# Fitting a minibinder to a transglycosylase SLT domain

The chemical problem at this site is one of mixed demands. The target, a transglycosylase SLT domain-containing protein from Streptosporangiales, presents charged side chains, a serine-rich loop and a cluster of aromatic rings on the same surface. A binder has to cover the rings while supplying new partners to the polar groups it pulls out of water. All structures and binding effects here are predictions, and none of these binders has been made or tested.

Target sequence: MPMLRRTNVLLLSATLMTAGGATAAQAQSSRTGATSAGSTTTTAAKAVKRAGKNKAIAKSMVTKRGWTVAQFRCLAKLWTRESGWNHRAANGSSGAYGIPQALPGHKMATKGRDWRTNPRTQIAWGLSYIKQRYGTPCRAWGHFQSHHWY

Starting binder, 80 residues: MAEAFRRRSREEKEEVERFLRRLRGYYRKGLGEGAFYRELKERFDLSEEEISELARRVKRNRRPGESYAAVLEEYVRSIL

A model of the two together, with the target as the first chain:
Amino acid sequence: MPMLRRTNVLLLSATLMTAGGATAAQAQSSRTGATSAGSTTTTAAKAVKRAGKNKAIAKSMVTKRGWTVAQFRCLAKLWTRESGWNHRAANGSSGAYGIPQALPGHKMATKGRDWRTNPRTQIAWGLSYIKQRYGTPCRAWGHFQSHHWY
Amino acid sequence: MAEAFRRRSREEKEEVERFLRRLRGYYRKGLGEGAFYRELKERFDLSEEEISELARRVKRNRRPGESYAAVLEEYVRSIL
Repeated sequence: MPMLRRTNVLLLSATLMTAGGATAAQAQSSRTGATSAGSTTTTAAKAVKRAGKNKAIAKSMVTKRGWTVAQFRCLAKLWTRESGWNHRAANGSSGAYGIPQALPGHKMATKGRDWRTNPRTQIAWGLSYIKQRYGTPCRAWGHFQSHHWY
Repeated sequence: MAEAFRRRSREEKEEVERFLRRLRGYYRKGLGEGAFYRELKERFDLSEEEISELARRVKRNRRPGESYAAVLEEYVRSIL
């Protein structure tokens, strides 16, 4: 039937638009327009690269602890909301620090003296906190969704 | 219904208001939301129920771009 061939071409076109259009358009058009300065663009690119590296570290540590990729996806959402995956995230008046926003940040020293600078130390601490209090990353994320803190 | 700060002294409520004013610049536009509530909970010895109620109050009343601290500052001012 000729319509089946046109339908397949349209589905391929729709798939291509779905794969790139909405996510890329949202990220590119809104943020580029709002932050425009060249220095700001360079800073944003560094932040994205840093977040990607830290997420890769955490994914490895999550799977080594016997958690699924679904548990990592919950963790990724949670720590995006807390720190944007910045291992140097701080506010000037709070003791909350790093990827998990430990409060106070020096609690992470139980996982290593390098807690201020090492994302692995911070992630190890945050995963232990999550296991102890919630059992799993997805339960921690569910708590955050309902209560807006973890 | 847990209404955080309502039964605190006037002096303590004024301290809460000053603390919230200091935080207005640090917790904006959704980033660090959980850290903001955990900091407030620890600073003023709030129960989990009390801080969760404050979080829901912010969710109900916050306009886009408005500081979490600004919403709660208005609440605390209303109960002085």

In the starting model, binder helix 2 meets target R81 and E82, and the loop before it lies against target S83, N91 and G92. Binder helix 3 runs along target H147, H148 and W149 and reaches target R133. Each variant makes two swaps in the best design so far. Swaps are always in the binder, and target residues are always marked as such.

## Helix 1 and the face toward target W149

The F19E and K41M variant is predicted to outperform the starting design in binding. On helix 2, K41 has no stable partner on the target, whereas M41 rests against target W149. Methionine is flexible and nonpolar, a plausible match for an indole ring. Position 19, on helix 1, makes no lasting contact in either form. Elsewhere, R56 gains a hydrogen bond to the backbone of target S146, and E33 leaves target H148. The methionine offers the simplest explanation, but the pair shares the credit, and both swaps are carried forward.

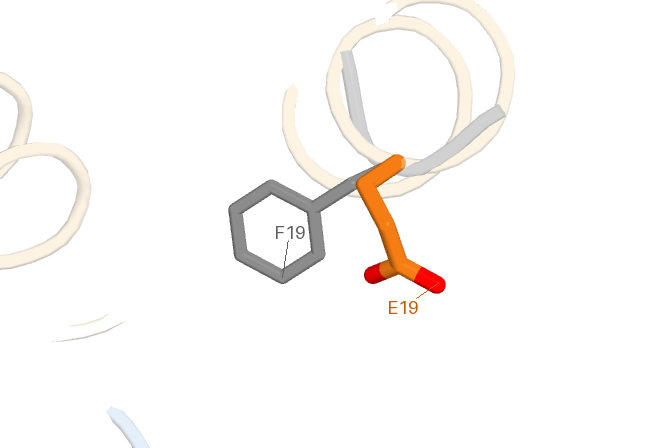
F19E is shown with the old side chain in gray and the new in orange; target residues, blue in these close-ups, are too distant to appear here. Dashes in these pictures mark polar contacts in a single prediction; the description keeps to bonds found in a majority of the models.

Predicted binding by the L23D and E66Q variant trails far behind that of the best design so far. Neither L23 on helix 1 nor E66 in a loop holds the target, yet the variant cannot be placed reliably, so contacts do not explain the loss. Aspartate is charged and a poor helix former, and putting it in place of leucine may disturb the binder's own fold. The pair is dropped.

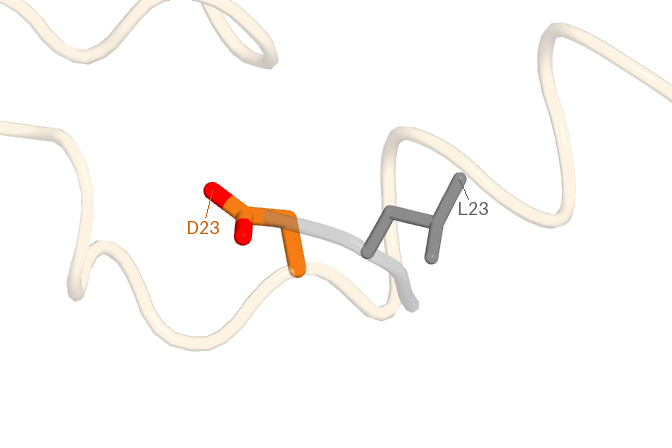
L23D is overlaid on the earlier pose, with no target residue near enough to draw.

## The target's serine-rich loop

Compared with the best design so far, L23D with E39M produces looser predicted binding. Unlike leucine, D23 hydrogen-bonds to the backbone and side chain of target S93. On helix 2, E39 only grazes target S94 and L103, while M39 settles against that serine. But the binder shifts: Y26 leaves target G92, Y27 stops packing against target N91, and the G34 backbone loses its hydrogen bond to target E82. The new contacts apparently fail to repay those losses, and neither swap is kept.

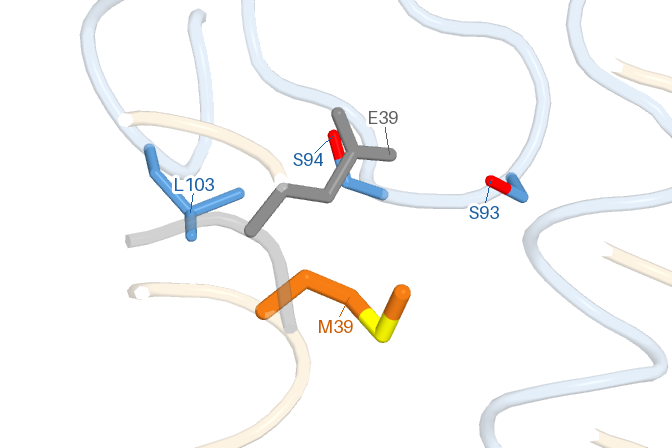
E39M appears in the new pose beside target S93, S94 and L103.

Introduced together, Y26S and G30S are a large setback for predicted binding. Both lie in the loop before helix 2, where Y26 covers target G92 and G30 brushes target R81. The variant has no dependable bound arrangement. Serine lacks tyrosine's broad ring and some of glycine's backbone freedom, so either swap could be responsible. Both are discarded.

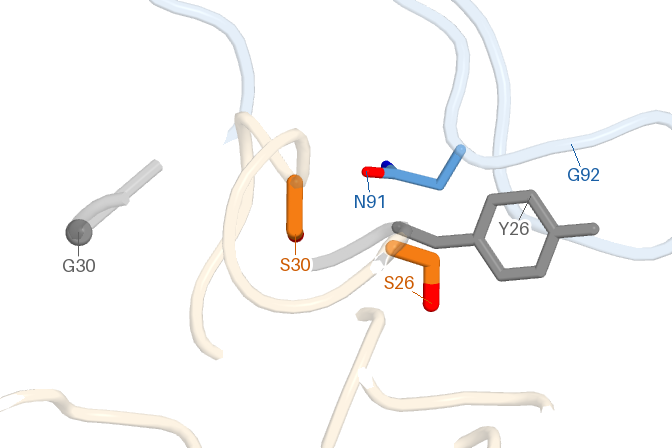
Y26S and G30S are overlaid on the earlier pose near target N91 and G92.

## Helix 3 and the binder's loops

With E48D and R56D included, the binder is expected to underperform the best design so far. On helix 3, E48 forms a salt bridge with target R133 and lies against target W149, but the shorter D48 only skims target H147. D56 loses arginine's hydrogen bond to the backbone of target S146. As the binder moves, R38 loses its salt bridge to target E82, I51 its packing with target W149, and S52 its hydrogen bond to target H147. Reach may matter as well as charge at position 48, though the swaps cannot be judged apart. Neither stays.

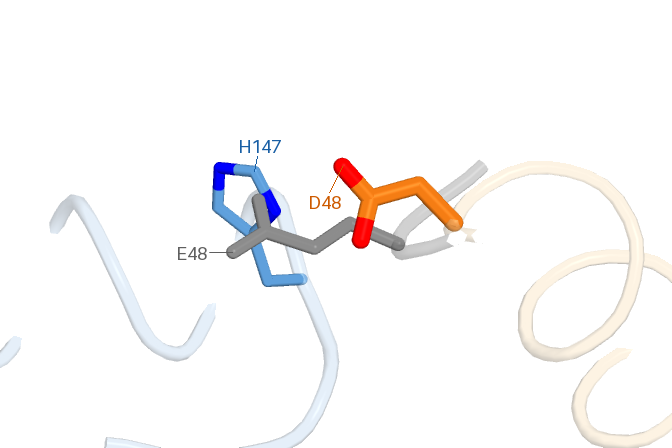
E48D appears in the new pose with target H147.

The K29N and E66Q variant's modelled binding outperforms the best design so far. Both are loop positions with no lasting target contact before or after. The pose adjusts, and R56 gains a hydrogen bond to target H147, so any benefit seems indirect. Both swaps are carried forward. Since E66Q is tolerated here, L23D becomes the likelier cause of the earlier loss when those two were paired.

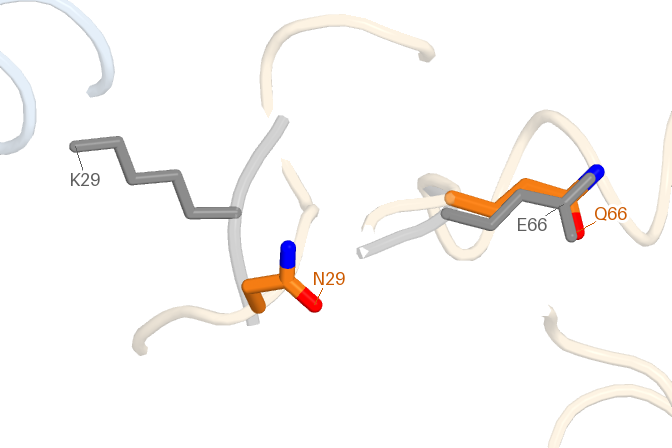
K29N and E66Q appear in the new pose, with no target residue close enough to draw.

## Around target S93 and S94

Predicted binding by the Y27H and F44W variant falls far below that of the best design so far. Loop residue Y27 lies against target N91 and hydrogen-bonds to target S93 and S94. H27 keeps none of this, plausibly because histidine cannot reach as far as tyrosine's hydroxyl. The binder shifts, and Y26 loses its packing with target S93. Position 44 on helix 2 has no stable target contact either way, although a bulkier tryptophan could disturb the fold. Both swaps are dropped.

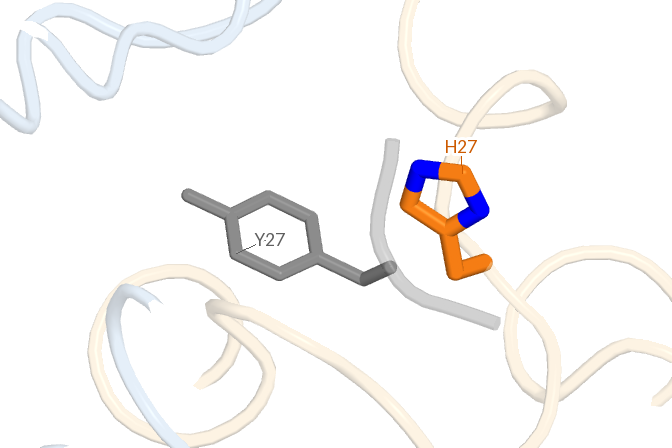
Y27H appears in the new pose, with no target residue within drawing range.

Relative to the best design so far, L23D with Y68R gives weaker computed binding. L23 just brushes target S93 and D23 has no regular partner, while position 68 on helix 4 stays out of contact. The interface nevertheless rearranges. L31 moves from target S83 to target N91, which Y27 leaves, and E33 meets target F144. G32 loses its backbone hydrogen bond with target R81, and K59 comes near that same arginine, setting like charges together. These last changes may account for the decline, and the variant is set aside.

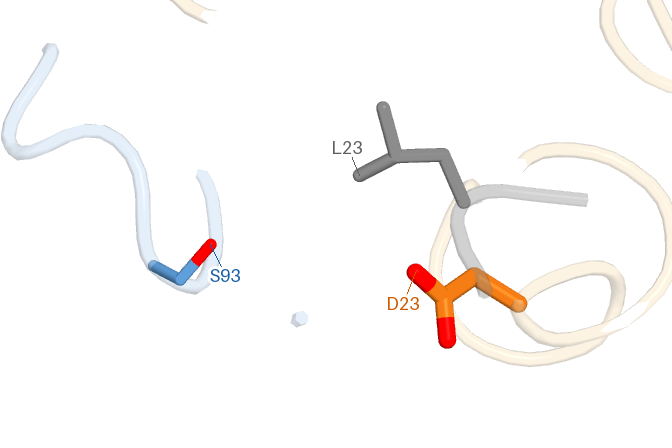
L23D is shown with target S93.

Tried again on the present best design, L23D and E39M are a large setback for predicted binding. D23 again hydrogen-bonds to target S93, and M39 lies against target S94, as E39 already does here. The pose moves and Y26 loses target S93. Every variant containing L23D has fared worse, which suggests that leucine has a structural role for which new hydrogen bonds do not compensate. The pair is again rejected.

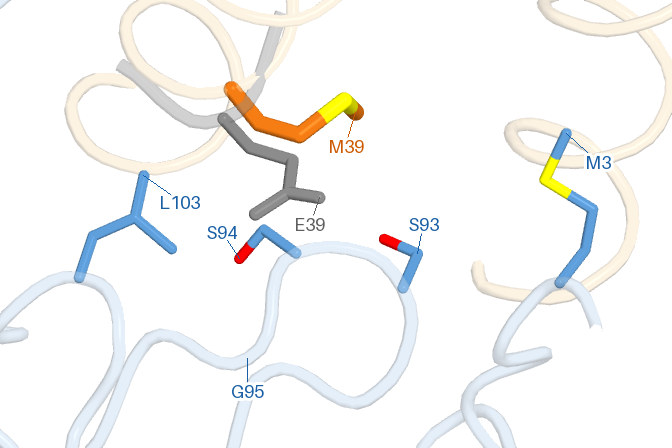
E39M is shown among target M3, S93, S94, G95 and L103.

When it carries E19F and R63G, the binder is expected to bind less well than the best design so far. Neither position 19 on helix 1 nor loop position 63 engages the target in either form, but the binder shifts and R43 loses a hydrogen bond to the backbone of target S93. E19F undoes an earlier swap, yet the result does not establish that glutamate is preferable, because the added glycine may loosen its loop. E19 and R63 remain.

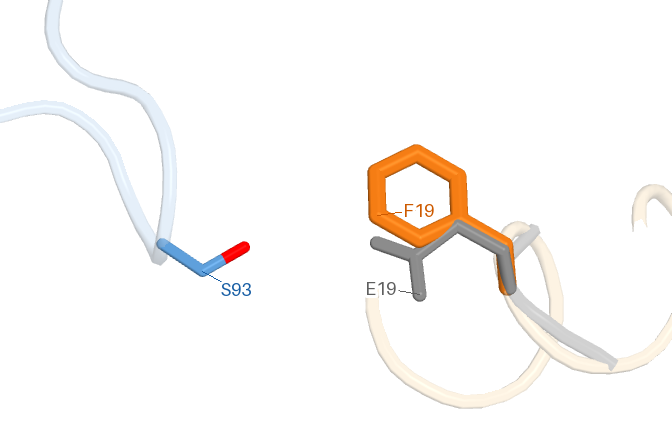
E19F appears in the new pose with target S93.

The E39R and A55L variant is predicted to underperform the best design so far by a wide margin. E39 sits against target S94, and A55 on helix 3 fits against target H148. The variant yields no trustworthy pose. Reversing the charge at position 39 could be unfavorable, or leucine could crowd a space suited to alanine's methyl group. Neither swap is retained.

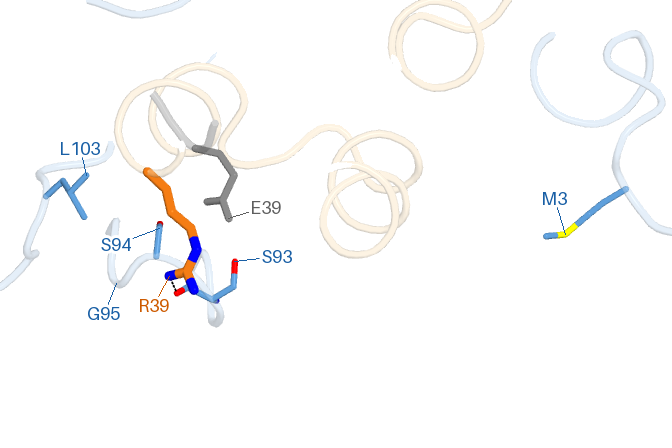
E39R is shown among target M3, S93, S94, G95 and L103.

## The central contacts and the helices behind them

Against the best design so far, L31P with E48W produces much looser predicted binding. L31 normally rests on target S83, and E48 links target R133 and W149. With no reliable complex to inspect, the reasons are inferences. Proline restricts the loop just beside G32, whose backbone bonds to the target, and tryptophan cannot replace a salt bridge. Both swaps are discarded.

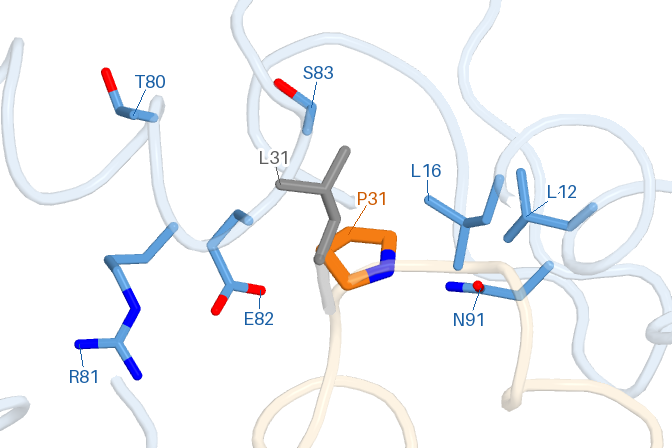
L31P is overlaid on the earlier pose, with target residues including T80, R81, E82, S83 and N91.

In this binder, E15Q and M41H are a major setback for modelled binding. E15 on helix 1 has no regular target partner, while M41 lies against target W149. The variant finds no convincing placement. Histidine is stiffer and more polar than methionine and may fit the indole poorly, although an effect of E15Q cannot be excluded. The pair is dropped.

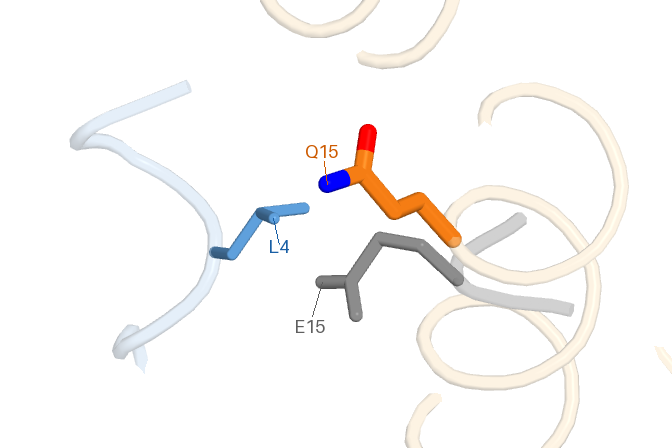
E15Q is overlaid on the earlier pose near target L4.

With Y68R and E74D in place, the binder is expected to outbind the best design so far. Neither helix 4 position holds the target before or after. The pose shifts so that Y27 gains packing with target S94 and E33 with target F144, while Y26 and R43 give up their contacts with target S93. This trade does not clearly explain the gain. Y68R fared worse alongside L23D, a reminder that a pair's outcome is no verdict on each member. Both swaps are carried forward.

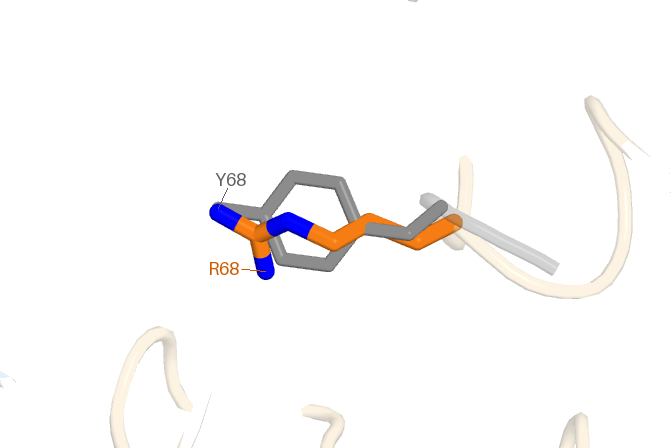
Y68R is shown with no target residue near enough to draw.

Computed binding by the E33Q and M41A variant lags far behind that of the best design so far. At the start of helix 2, E33 forms a salt bridge with target R81 and touches target F144 and H148, while farther along M41 covers target W149. The variant's pose is uncertain. Glutamine keeps roughly the shape of glutamate without its charge, and alanine is probably too short to reach the indole, so either could contribute. Neither is kept.

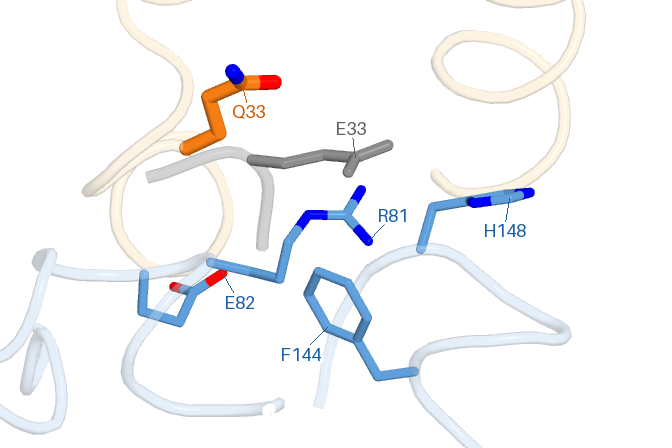
E33Q is overlaid on the earlier pose with target R81, E82, F144 and H148.

The L31W and E48D variant's predicted binding greatly underperforms the best design so far. The swaps alter the leucine against target S83 and the glutamate that reaches target R133 and W149, and no credible pose emerges. Tryptophan may be too large for the loop's niche, and aspartate too short for the salt bridge. Every replacement tried at either position has accompanied a loss, though always with a second swap. L31 and E48 stay.

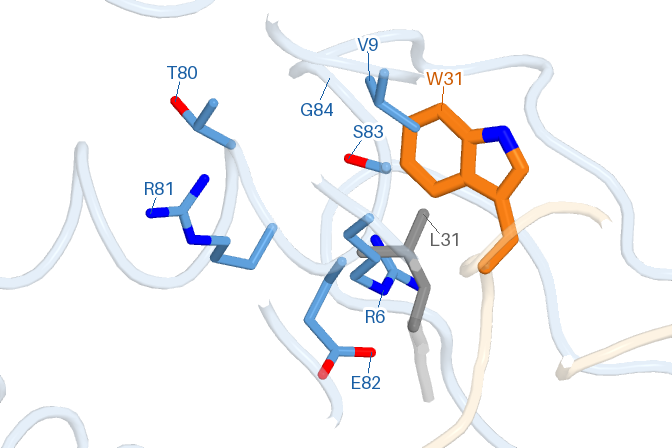
L31W is shown with target residues including T80, R81, E82, S83 and G84.

Compared with the best design so far, R38I with I51F gives far weaker predicted binding. R38 on helix 2 forms a salt bridge with target E82, hydrogen-bonds to the backbones of target Q101 and Y150, and lies against that tyrosine. I51 on helix 3 meets target W149. The variant cannot be positioned with confidence. Isoleucine's side chain offers none of arginine's polar interactions, and phenylalanine may crowd the indole. Both swaps are rejected.

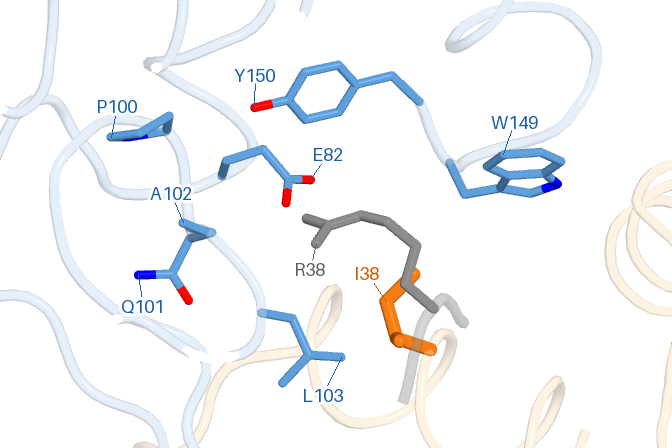
R38I is overlaid on the earlier pose, with target residues including E82, Q101, W149 and Y150.

## The interface as a whole

The overall best design carries F19E, K29N, K41M, E66Q, Y68R and E74D. It is predicted to bind far better than the starting design, and its interface is modelled with confidence. Of the changed residues, only M41 makes steady contact with the target.

Final sequence: MAEAFRRRSREEKEEVERELRRLRGYYRNGLGEGAFYRELMERFDLSEEEISELARRVKRNRRPGQSRAAVLEDYVRSIL

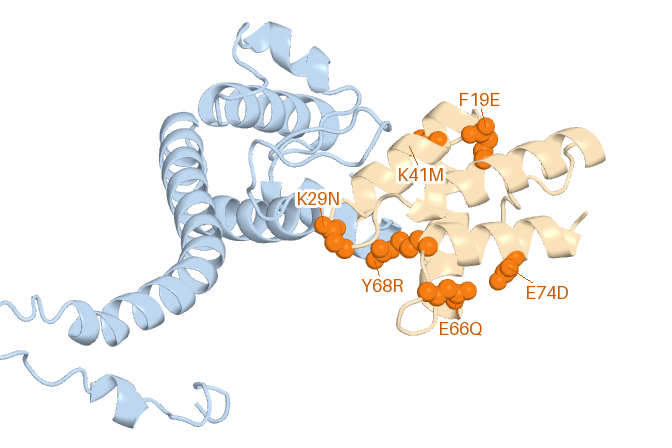
The final complex shows the target in pale blue and the binder in pale orange, with side chains that differ from the start as orange spheres.

The predictions favor a binder that answers the target's charges with side chains long enough to reach them: E33 for target R81, R38 for target E82 and E48 for target R133. The backbone of G32, G34 and A35 adds hydrogen bonds around target R81 and E82. Against target H148 and W149, the favored surface is largely nonpolar, made of Y37, flexible M41, branched I51 and small A55. Beside it, S52 and R56 hydrogen-bond to target H147 and its neighbors. In the binder's loop, the models favor tyrosines at 26 and 27 against the target's serine-rich loop and a medium-sized nonpolar residue at 31 against target S83.

The same predictions argue against aspartate at 23, smaller replacements for the loop tyrosines, methionine or arginine at 39, and histidine or alanine at 41. They also disfavor removing or shortening the salt-bridging side chains, proline at 31, and extra bulk at 31, 51 or 55. Because the swaps come in pairs, each preference is an inference. Positions outside the contact surface can move the modelled pose for better or worse, so the favored changes are those that leave the central salt bridges and aromatic packing intact.